Mutating an antibody Fv against an Escherichia coli tail fiber assembly protein

The target is a tail fiber assembly protein from Escherichia coli: MVDSVFSPTENAFYLVALKYDYLTAGTWPSDGINIDAEDALVFMGNAPEGKMRGIGDDGLPCWVDLPSPTHKEQLAAADS

The starting Fv, numbered sequentially along each chain: VH: DVQLQESGPSLVKPSQTLSLTCSVTGDSFGYSLWSWIRKFPGNRLEYMGFVTEQGFALYNPSLKSRISITRDTSKNQYYLDLNSVTTEDTATYYCANFPPDYWGQGTLVTVSA VL: DIVLTQSPATLSVTPGNSVSLSCRASQSVSKLFHWYQQKSHESPRLLIKYASELFSGIPSRFSGSGSGTDFTLSINSVETEDFGMYFCQQIFNFLLTFGGGTKLEIK

In silico complex, binder last:
């Protein structure tokens, strides 16, 4: 299983298998929250279309909408 | 969307170090782990390992004594070094995110005297 | 290592017919399981993630099922662009492993 903690301030995953390396470097997150391995794999990977990884109310990752493109940006994308 | 592109030599002599670069462009926000995978002649795929966004790596145990995966954040690149290659290391090498859902185009590296 | 065994090794099919590809894992991987397609001279393309979730942009004629040790990729009404190699993959642990592949070829 992929064991990790999630840092809400960094919006980043820290692997337990590498904890010693992080501690030696002084970079193991103090705000790390344990996350189920299946959820970690989902949120480490590619976001659904139109989404990005954000921080949920519980401090764990969730999918949030990407900022909407402006009208100009939408027209430019359609032209390409 | 994120794009990955492998670069490096296509021919390496036995006992040398195989060194490849993966250049990452586009929107890579949120991706945590960056992988190297290879495909041998005969269509066998092998996961080689990954480097985290914090610069630490985990390797396939079969390669652990020979492999190094590193990154350069300022160039948005990460690297594969495989030491002491033999003809059995001839393969197409891919860089990819983790779990791999974006792959580079692949680069064939032949190990031959 | 978690060994993935794909069957059959080669599957010949006439376009328009439907097929199923099998992958068995040597231990349970829950639903932490992906399917890839690789055509000649192309990189692998993710088709199905987490056993059954269709990846963005993949035609709906592809579907996946299974959990634990037995997994199936189904293609309804095979099209000529579908011929190529299909690989299964487990992501249950950091030592990711792939199946040996099934070649889908024209009958």
């Amino acid at each position: 299983m992929v064991d990790s903690v999630f840092s809400p301030t960094e919006n980043a995953f820290y692997l337990v298998a590498l904890k010693y390396d992080y501690l030696t470097a002084g970079t193991w997150p103090s705000d790390g929250i344990n996350i189920d391995a299946e959820d970690a794999l989902v949120f480490m990977g590619n976001a659904p279309e139109g989404k990005m990884r954000g921080i949920g109310d519980d401090g764990l990752p969730c999918w949030v909408d990407l900022p909407s493109p402006t009208h100009k940006e939408q027209l430019a994308a359609a032209d390409s | 969307d994120v794009q990955l592109q492998e670069s490096g030599p296509s021919l390496v002599k036995p006992s040398q170090t195989l060194s490849l670069t993966c250049s990452v462009t586009g929107d890579s926000f949120g991706y945590s782990l960056w992988s190297w995978i290879r495909k041998f002649p005969g269509n066998r795929l092998e996961y080689m390992g990954f480097v985290t966004e914090q610069g630490f790596a985990l390797y396939n145990p079969s390669l652990k004594s020979r492999i190094s995966i590193t990154r350069d954040t300022s160039k948005n690149q990460y690297y594969l070094d495989l030491n002491s290659v033999t003809t059995e290391d001839t393969a197409t090498y891919y860089c990819a995110n983790f779990p791999p859902d974006y792959w580079g185009q692949g680069t064939l590296v032949t190990v031959s005297a | 290592d978690i060994v993935l065994t794909q069957s059959p090794a080669t599957l010949s099919v006439t376009p328009g017919n439907s097929v199923s590809l099998s992958c068995r894992a040597s231990q349970s991987v829950s639903k932490l399981f992906h399917w890839y397609q690789q055509k000649s001279h192309e990189s692998p393309r993710l088709l199905i993630k987490y056993a059954s979730e269709l990846f963005s942009g993949i035609p709906s004629r592809f579907s996946g099922s299974g959990s634990g040790t037995d997994f199936t990729l189904s293609i309804n009404s095979v099209e000529t662009e579908d011929f190529g190699m299909y690989f299964c993959q487990q992501i249950f642990n950091f030592l990711l492993t792939f199946g040996g592949g099934t070649k889908l070829e024209i009958k």

All structures and binding outcomes here are computed predictions, and none has been measured in an assay.

Light L32K + light K49G is expected to make little difference. Light Leu32 lies against target Glu38 and Leu41, whereas the lysine keeps only Glu38, and light Ser30 loses its hydrogen bond to that glutamate. Glycine at light 49 gives up a marginal contact with target Asn46. Any benefit from a positive charge near the glutamate may be offset by these losses. The starting design remains the running best.

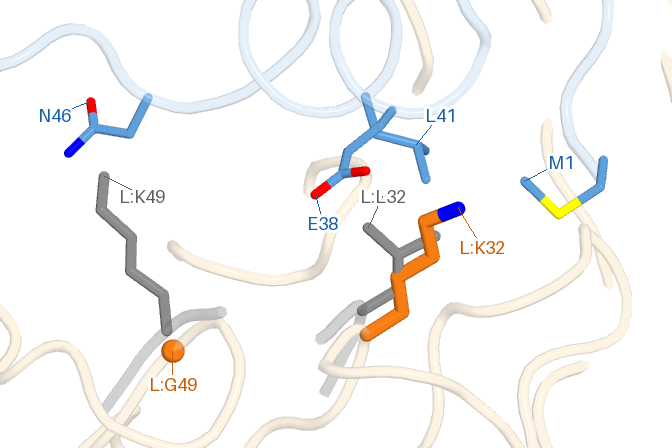
Light L32K + light K49G near target Met1, Glu38, Leu41 and Asn46, with old side chains in gray, new ones in orange and target residues in blue. These views use one predicted model apiece and draw its polar contacts as dashes; the discussion ignores those that don't recur across predictions.

Heavy L33F + light N93D is expected to help. Heavy Phe33 rests on target Leu15 and Met44, as the leucine did, and its larger ring may cover this hydrophobic patch more fully. Light Asp93 still grazes target Val2 but no longer Met1. Elsewhere, heavy Ser32 gains a hydrogen bond to target Arg53, and light Phe92 loses its backbone bond to target Met1. Neither mutation is tested alone, and both go forward in the new running best.

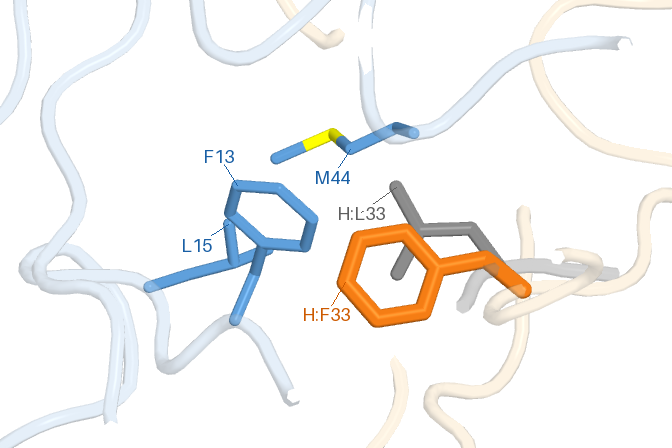
Heavy L33F beside target Phe13, Leu15 and Met44.

Light I91V + light D93E is expected to hurt, so it is dropped. Shortening light Ile91 removes a faint contact with target Val2 and leaves one with Leu41, while the longer acid at light 93 brushes target Met1 instead of Val2. The backbone of heavy Gly30 also loses its hydrogen bond to target Arg53. These small shifts do not clearly explain the result.

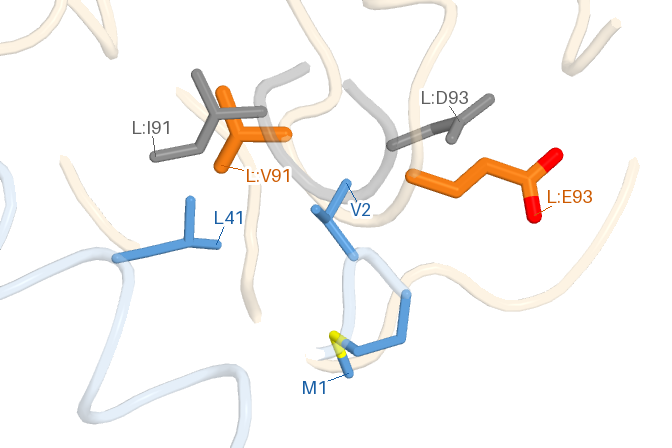
Light I91V + light D93E with target Met1, Val2 and Leu41.

With heavy F50A + heavy Y102R + light F92W, predicted binding stays about level. Heavy Ala50 cannot reach target Leu15 as the phenylalanine did, and heavy Arg102 only skims target Asn46, where the tyrosine packed. Hydrogen bonds from heavy CDR-H1 to target Asn46 and Arg53 disappear too. In exchange, light Trp92 stays on target Met1 and adds a backbone hydrogen bond to it, and heavy Pro99 meets target Leu41. Gains and losses plausibly cancel, and the variant is not kept.

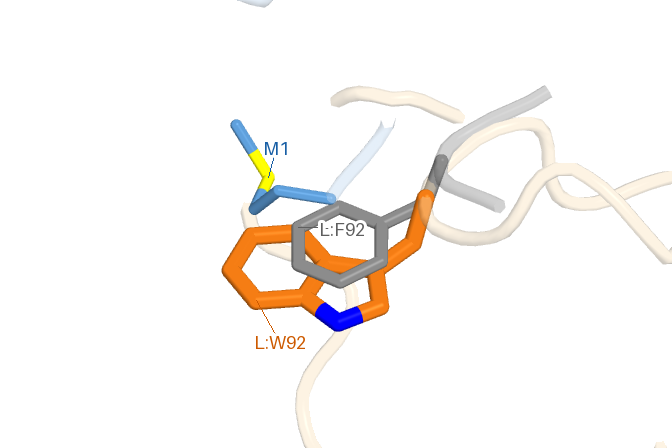
Light F92W next to target Met1.

Heavy F29Y + light L32E is expected neither to help nor to hurt. The ring at heavy 29 moves from target Leu66 to Met52. Light Glu32 leaves target Glu38 and Leu41 for Met1, perhaps because the two acids repel. Heavy Thr52 gains packing on target Leu15 and heavy Glu53 bonds to the backbone of target Phe13, but heavy Gly30 and Asp101 let go of target Arg53 and Asn46, respectively. The running best is unchanged.

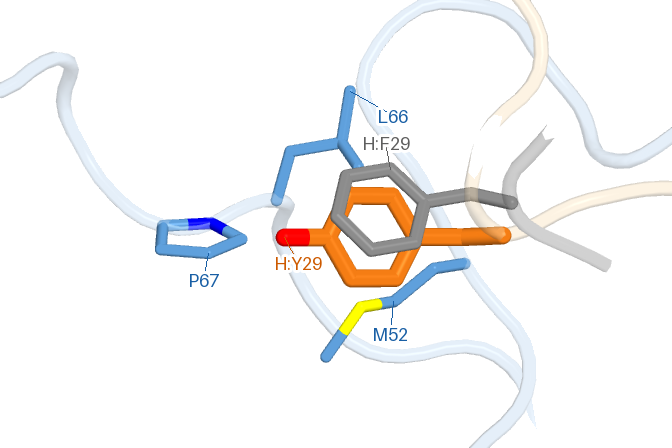
Heavy F29Y among target Met52, Leu66 and Pro67.

Heavy Q54R + light Y50V is expected to hurt badly. In the running best, heavy Gln54 fits against target Tyr14 and Tyr22 and hydrogen bonds to Tyr22 and the Phe13 backbone, while light Tyr50 covers target Val42. The variant cannot be placed reliably on the target, so its contacts are unknown. Arginine is longer than glutamine and lacks its side-chain acceptor, and valine has much less reach than tyrosine, so either could be responsible. Both are discarded.

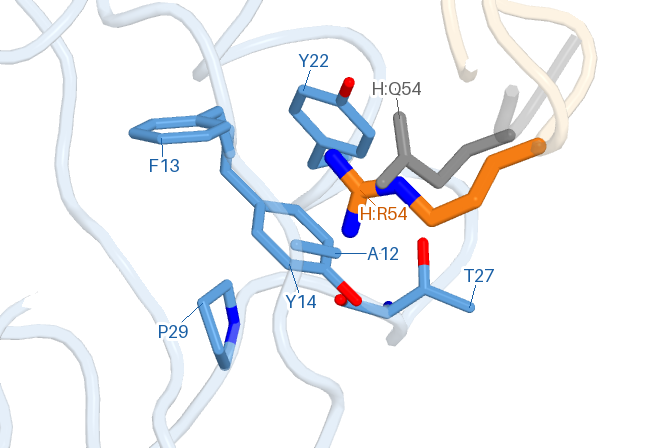
Heavy Q54R, laid onto the earlier design's pose, with target Phe13, Tyr14, Tyr22 and nearby residues.

Little change is expected from heavy P99E + light K49R. Heavy Pro99 sits on target Met44, whereas the glutamate only brushes target Gly45 and Asn46. Light Arg49 loses the lysine's slight contact with that asparagine. Heavy Asp101 moves its hydrogen bond from the backbone of target Asn46 to its side chain, and heavy Ser32 releases target Arg53. Neither new side chain finds a charged partner on the target, and neither is kept.

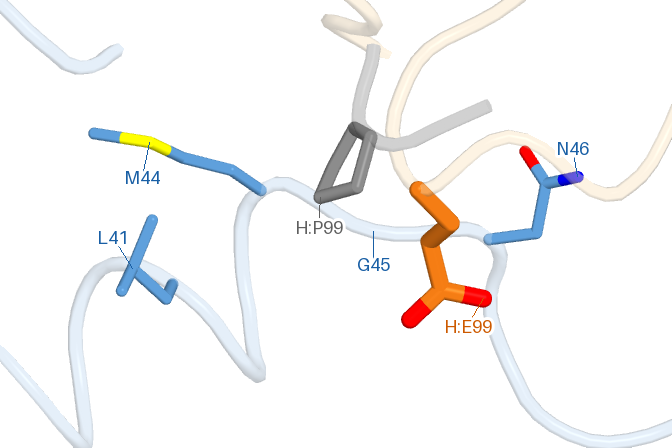
Heavy P99E with target Leu41, Met44, Gly45 and Asn46.

Light I91L + light F92Y is expected to help, and it becomes the running best. Locally, little changes: light Leu91 grazes target Leu41 but no longer Val2, and light Tyr92 lies on target Met1 as the phenylalanine did. Across the interface, heavy Thr52 picks up target Leu15 and heavy Glu53 bonds to the backbone of target Phe13, while heavy-chain hydrogen bonds to target Arg53 and the Asn46 backbone go. The Fv may sit slightly differently, but a similar shift accompanied heavy F29Y + light L32E without benefit, so the cause is uncertain.

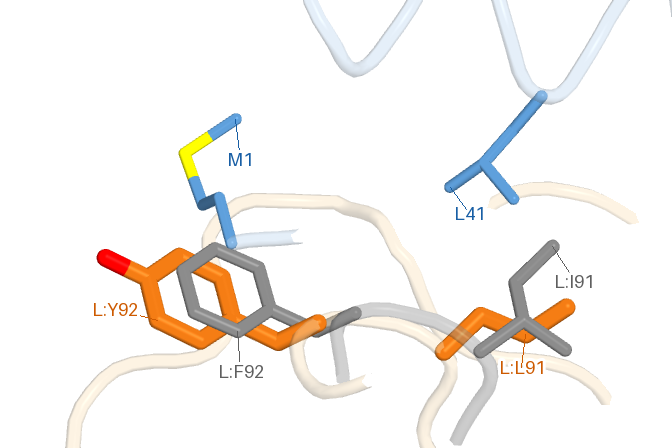
Light I91L + light F92Y beside target Met1 and Leu41.

Heavy G30S + heavy L58I leaves predicted binding much as it is. Heavy Ser30 just reaches target Asn46, where the glycine had no stable contact. Heavy Ile58 keeps target Leu18 and trades Ala17 for Leu15, suggesting that either aliphatic side chain suits this patch. Heavy Ser32 regains its bond to target Arg53 and light Phe94 meets target Val2, with no net advantage. The variant is set aside.

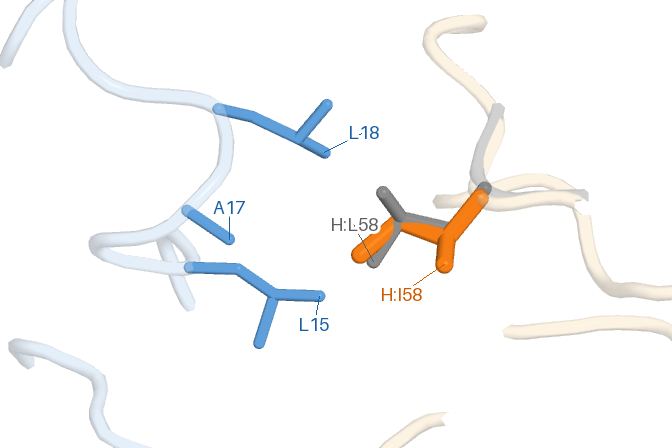
Heavy L58I near target Leu15, Ala17 and Leu18.

Heavy T52I + light L32G is expected to hurt a great deal and is not kept. Heavy Ile52 contacts target Leu18 and Tyr22 instead of Leu15, and its neighbors, heavy Glu53 and Gln54, both lose their hydrogen bonds to the backbone of target Phe13. The extra bulk may displace the loop. Meanwhile, light Gly32 reduces the leucine's packing on target Met1, Glu38 and Leu41 to a faint touch on Leu41. New contacts from light Tyr50, Leu91 and Tyr92 apparently cannot compensate, and the blame could lie with either mutation.

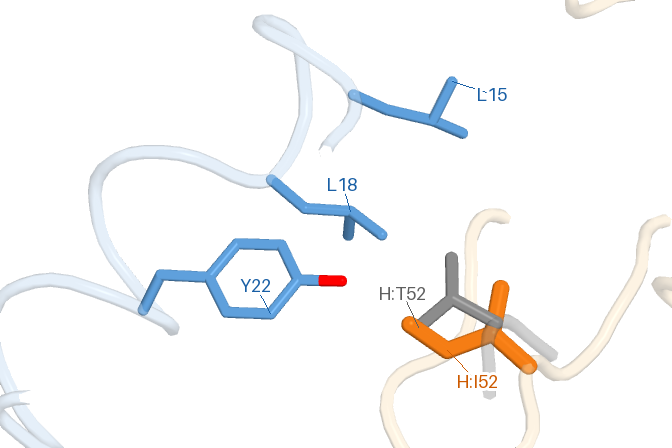
Heavy T52I with target Leu15, Leu18 and Tyr22.

The pair heavy F56I + light L95I is expected to hurt. Heavy Phe56 spans target Leu18, Asp21 and Tyr22, and the isoleucine keeps Leu18 and Tyr22. Light 95 has no lasting target contact either way. Although light Tyr50 and Phe94 gain packing, heavy Thr52, heavy Leu58 and light Leu32 lose target Leu15, Ala17 and Leu41, respectively. A side chain that branches next to the backbone may fit heavy 56 less well than a flat ring, though an indirect effect of light Ile95 is possible. The running best stands.

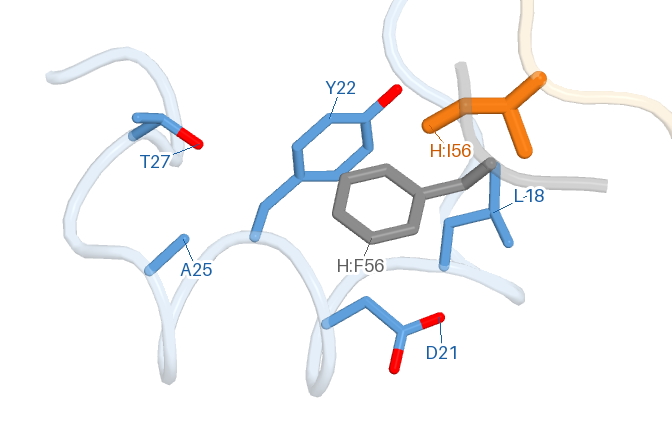
Heavy F56I beside target Leu18, Asp21, Tyr22, Ala25 and Thr27.

Heavy F33P + heavy D101F + light Y92V is expected to hurt severely. Heavy Pro33 loses target Leu15 and hardly reaches Met44, and proline may also distort the backbone. Heavy Phe101 loses the aspartate's slight contact with target Asn46. Light Val92 makes a backbone hydrogen bond to target Met1 but no longer packs against it. Taking rings off two hydrophobic patches is a likely cause, although the three effects cannot be separated. None is carried forward.

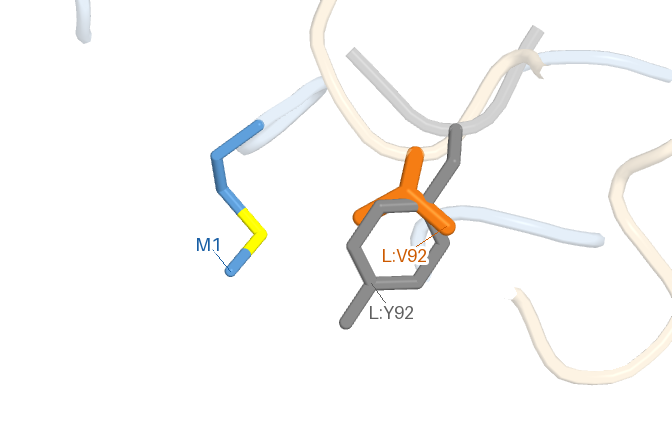
Light Y92V next to target Met1.

For heavy G30S + heavy F56L, the expected effect is roughly neutral. Heavy 30 has no stable target contact before or after. Heavy Leu56 holds target Tyr22 but gives up Leu18 and Asp21, while heavy Phe33 gains target Phe13 and light Tyr92 gains a backbone bond to target Val2. Leucine keeps less of the ring's footprint than isoleucine did, yet its variant fares better, so shape may matter more here than the range of residues touched. The running best stays.

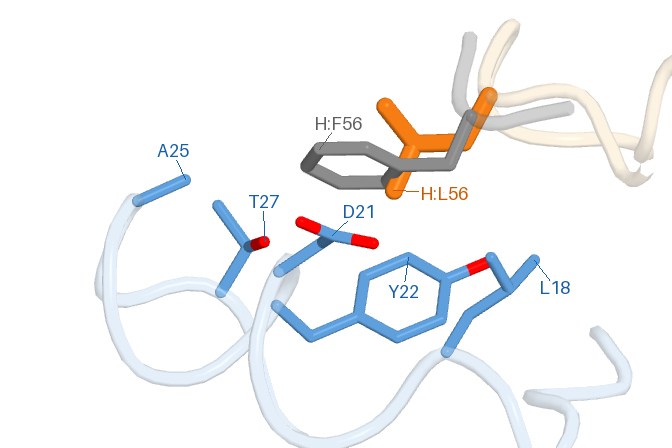
Heavy F56L with target Leu18, Asp21, Tyr22, Ala25 and Thr27.

Heavy Y31R + heavy T52V + heavy Y102F is expected to help. Heavy Tyr31 only grazed target Met44, but the arginine hydrogen bonds to the backbone of target Glu10 and Asn11, despite lying near the like charge of target Arg53. Heavy Val52 replaces the threonine's hydroxyl with a methyl, keeping target Leu15 and adding Leu18 without the bulk of isoleucine. Heavy Phe102 stays on target Asn46, and heavy Glu53 loses target Ala12 and Phe13. The arginine and the valine are both plausible contributors, and all three mutations join the running best.

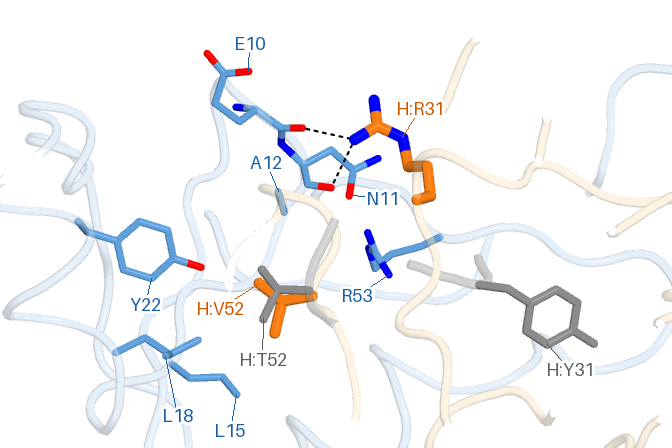
Heavy Y31R + heavy T52V, with the old binder laid onto the new pose, near target Glu10, Asn11, Leu15, Leu18 and Arg53.

Heavy F56V + light S30Q is expected to hurt sharply and is dropped. Heavy Val56 still touches target Leu18, Asp21 and Tyr22, and light 30 swaps a faint contact with target Glu38 for one with Met1. Heavy Leu58 loses target Ala17, while heavy Glu53 regains target Ala12. The contacts do not account for so large a loss, but valine shares isoleucine's beta branching, which again suggests a poor shape for heavy 56.

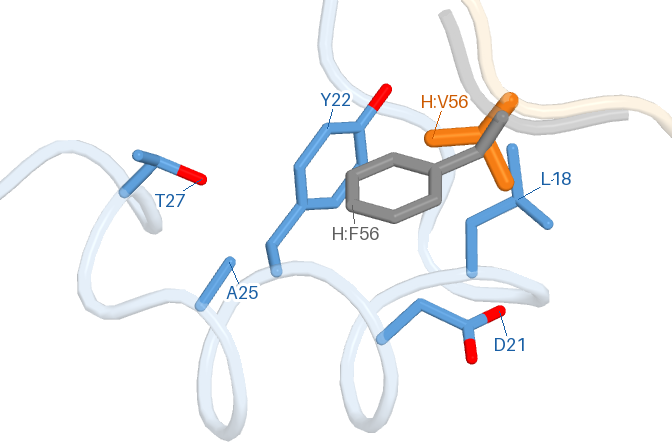
Heavy F56V near target Leu18, Asp21, Tyr22, Ala25 and Thr27.

Together, heavy R31S + heavy F56I are expected to hurt greatly, and neither is kept. Heavy Ser31 loses the arginine's bonds to the backbone of target Glu10 and Asn11 and merely skims Met44. Heavy Ile56 retains the phenylalanine's partners, but heavy Leu58 again loses target Ala17. The penalty is larger than in the earlier heavy F56I variant, which fits a useful role for heavy Arg31, though the backgrounds differ.

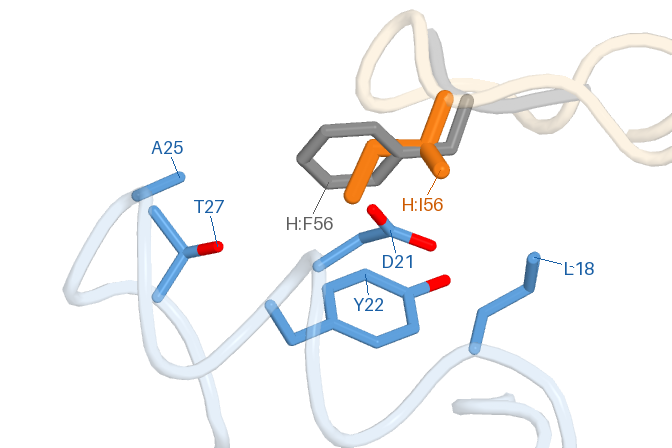
Heavy F56I among target Leu18, Asp21, Tyr22, Ala25 and Thr27.

The best design overall carries heavy Y31R + L33F + T52V + Y102F and light I91L + F92Y + N93D. It is predicted to bind far better than the start, and its interface is modelled with confidence.

Its sequence: VH: DVQLQESGPSLVKPSQTLSLTCSVTGDSFGRSFWSWIRKFPGNRLEYMGFVVEQGFALYNPSLKSRISITRDTSKNQYYLDLNSVTTEDTATYYCANFPPDFWGQGTLVTVSA VL: DIVLTQSPATLSVTPGNSVSLSCRASQSVSKLFHWYQQKSHESPRLLIKYASELFSGIPSRFSGSGSGTDFTLSINSVETEDFGMYFCQQLYDFLLTFGGGTKLEIK

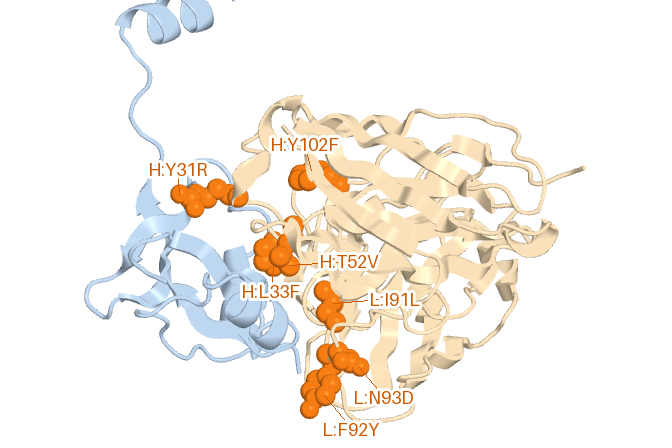
The whole final complex, with the target in pale blue, the binder in pale orange and the side chains that differ from the start as orange spheres.

The predictions favor a binder that covers the target's hydrophobic surface at Leu15, Leu18, Tyr22 and Met44. That means phenylalanine at heavy 33, a compact valine at heavy 52, phenylalanine at heavy 56 (leucine appears tolerated), and leucine or isoleucine at heavy 58. Alongside these, they favor polar side chains that reach the target's backbone: heavy Gln54 for target Phe13, with a further bond to Tyr22, and heavy Arg31 for target Glu10 and Asn11. An aromatic ring at light 92 suits target Met1, while heavy Phe98, light Leu32 and light Tyr50 cover target Leu41 and Val42. Hydrogen bonds to target Arg53 look dispensable, and new charges at light 32 or heavy 99 show no predicted gain.

The predictions argue most consistently against isoleucine or valine at heavy 56. They also disfavor the variants with proline at heavy 33, isoleucine at heavy 52, arginine at heavy 54, or small side chains at heavy 31 and light 32, 50 and 92. Every variant combines mutations, so each of these single-position preferences remains an inference.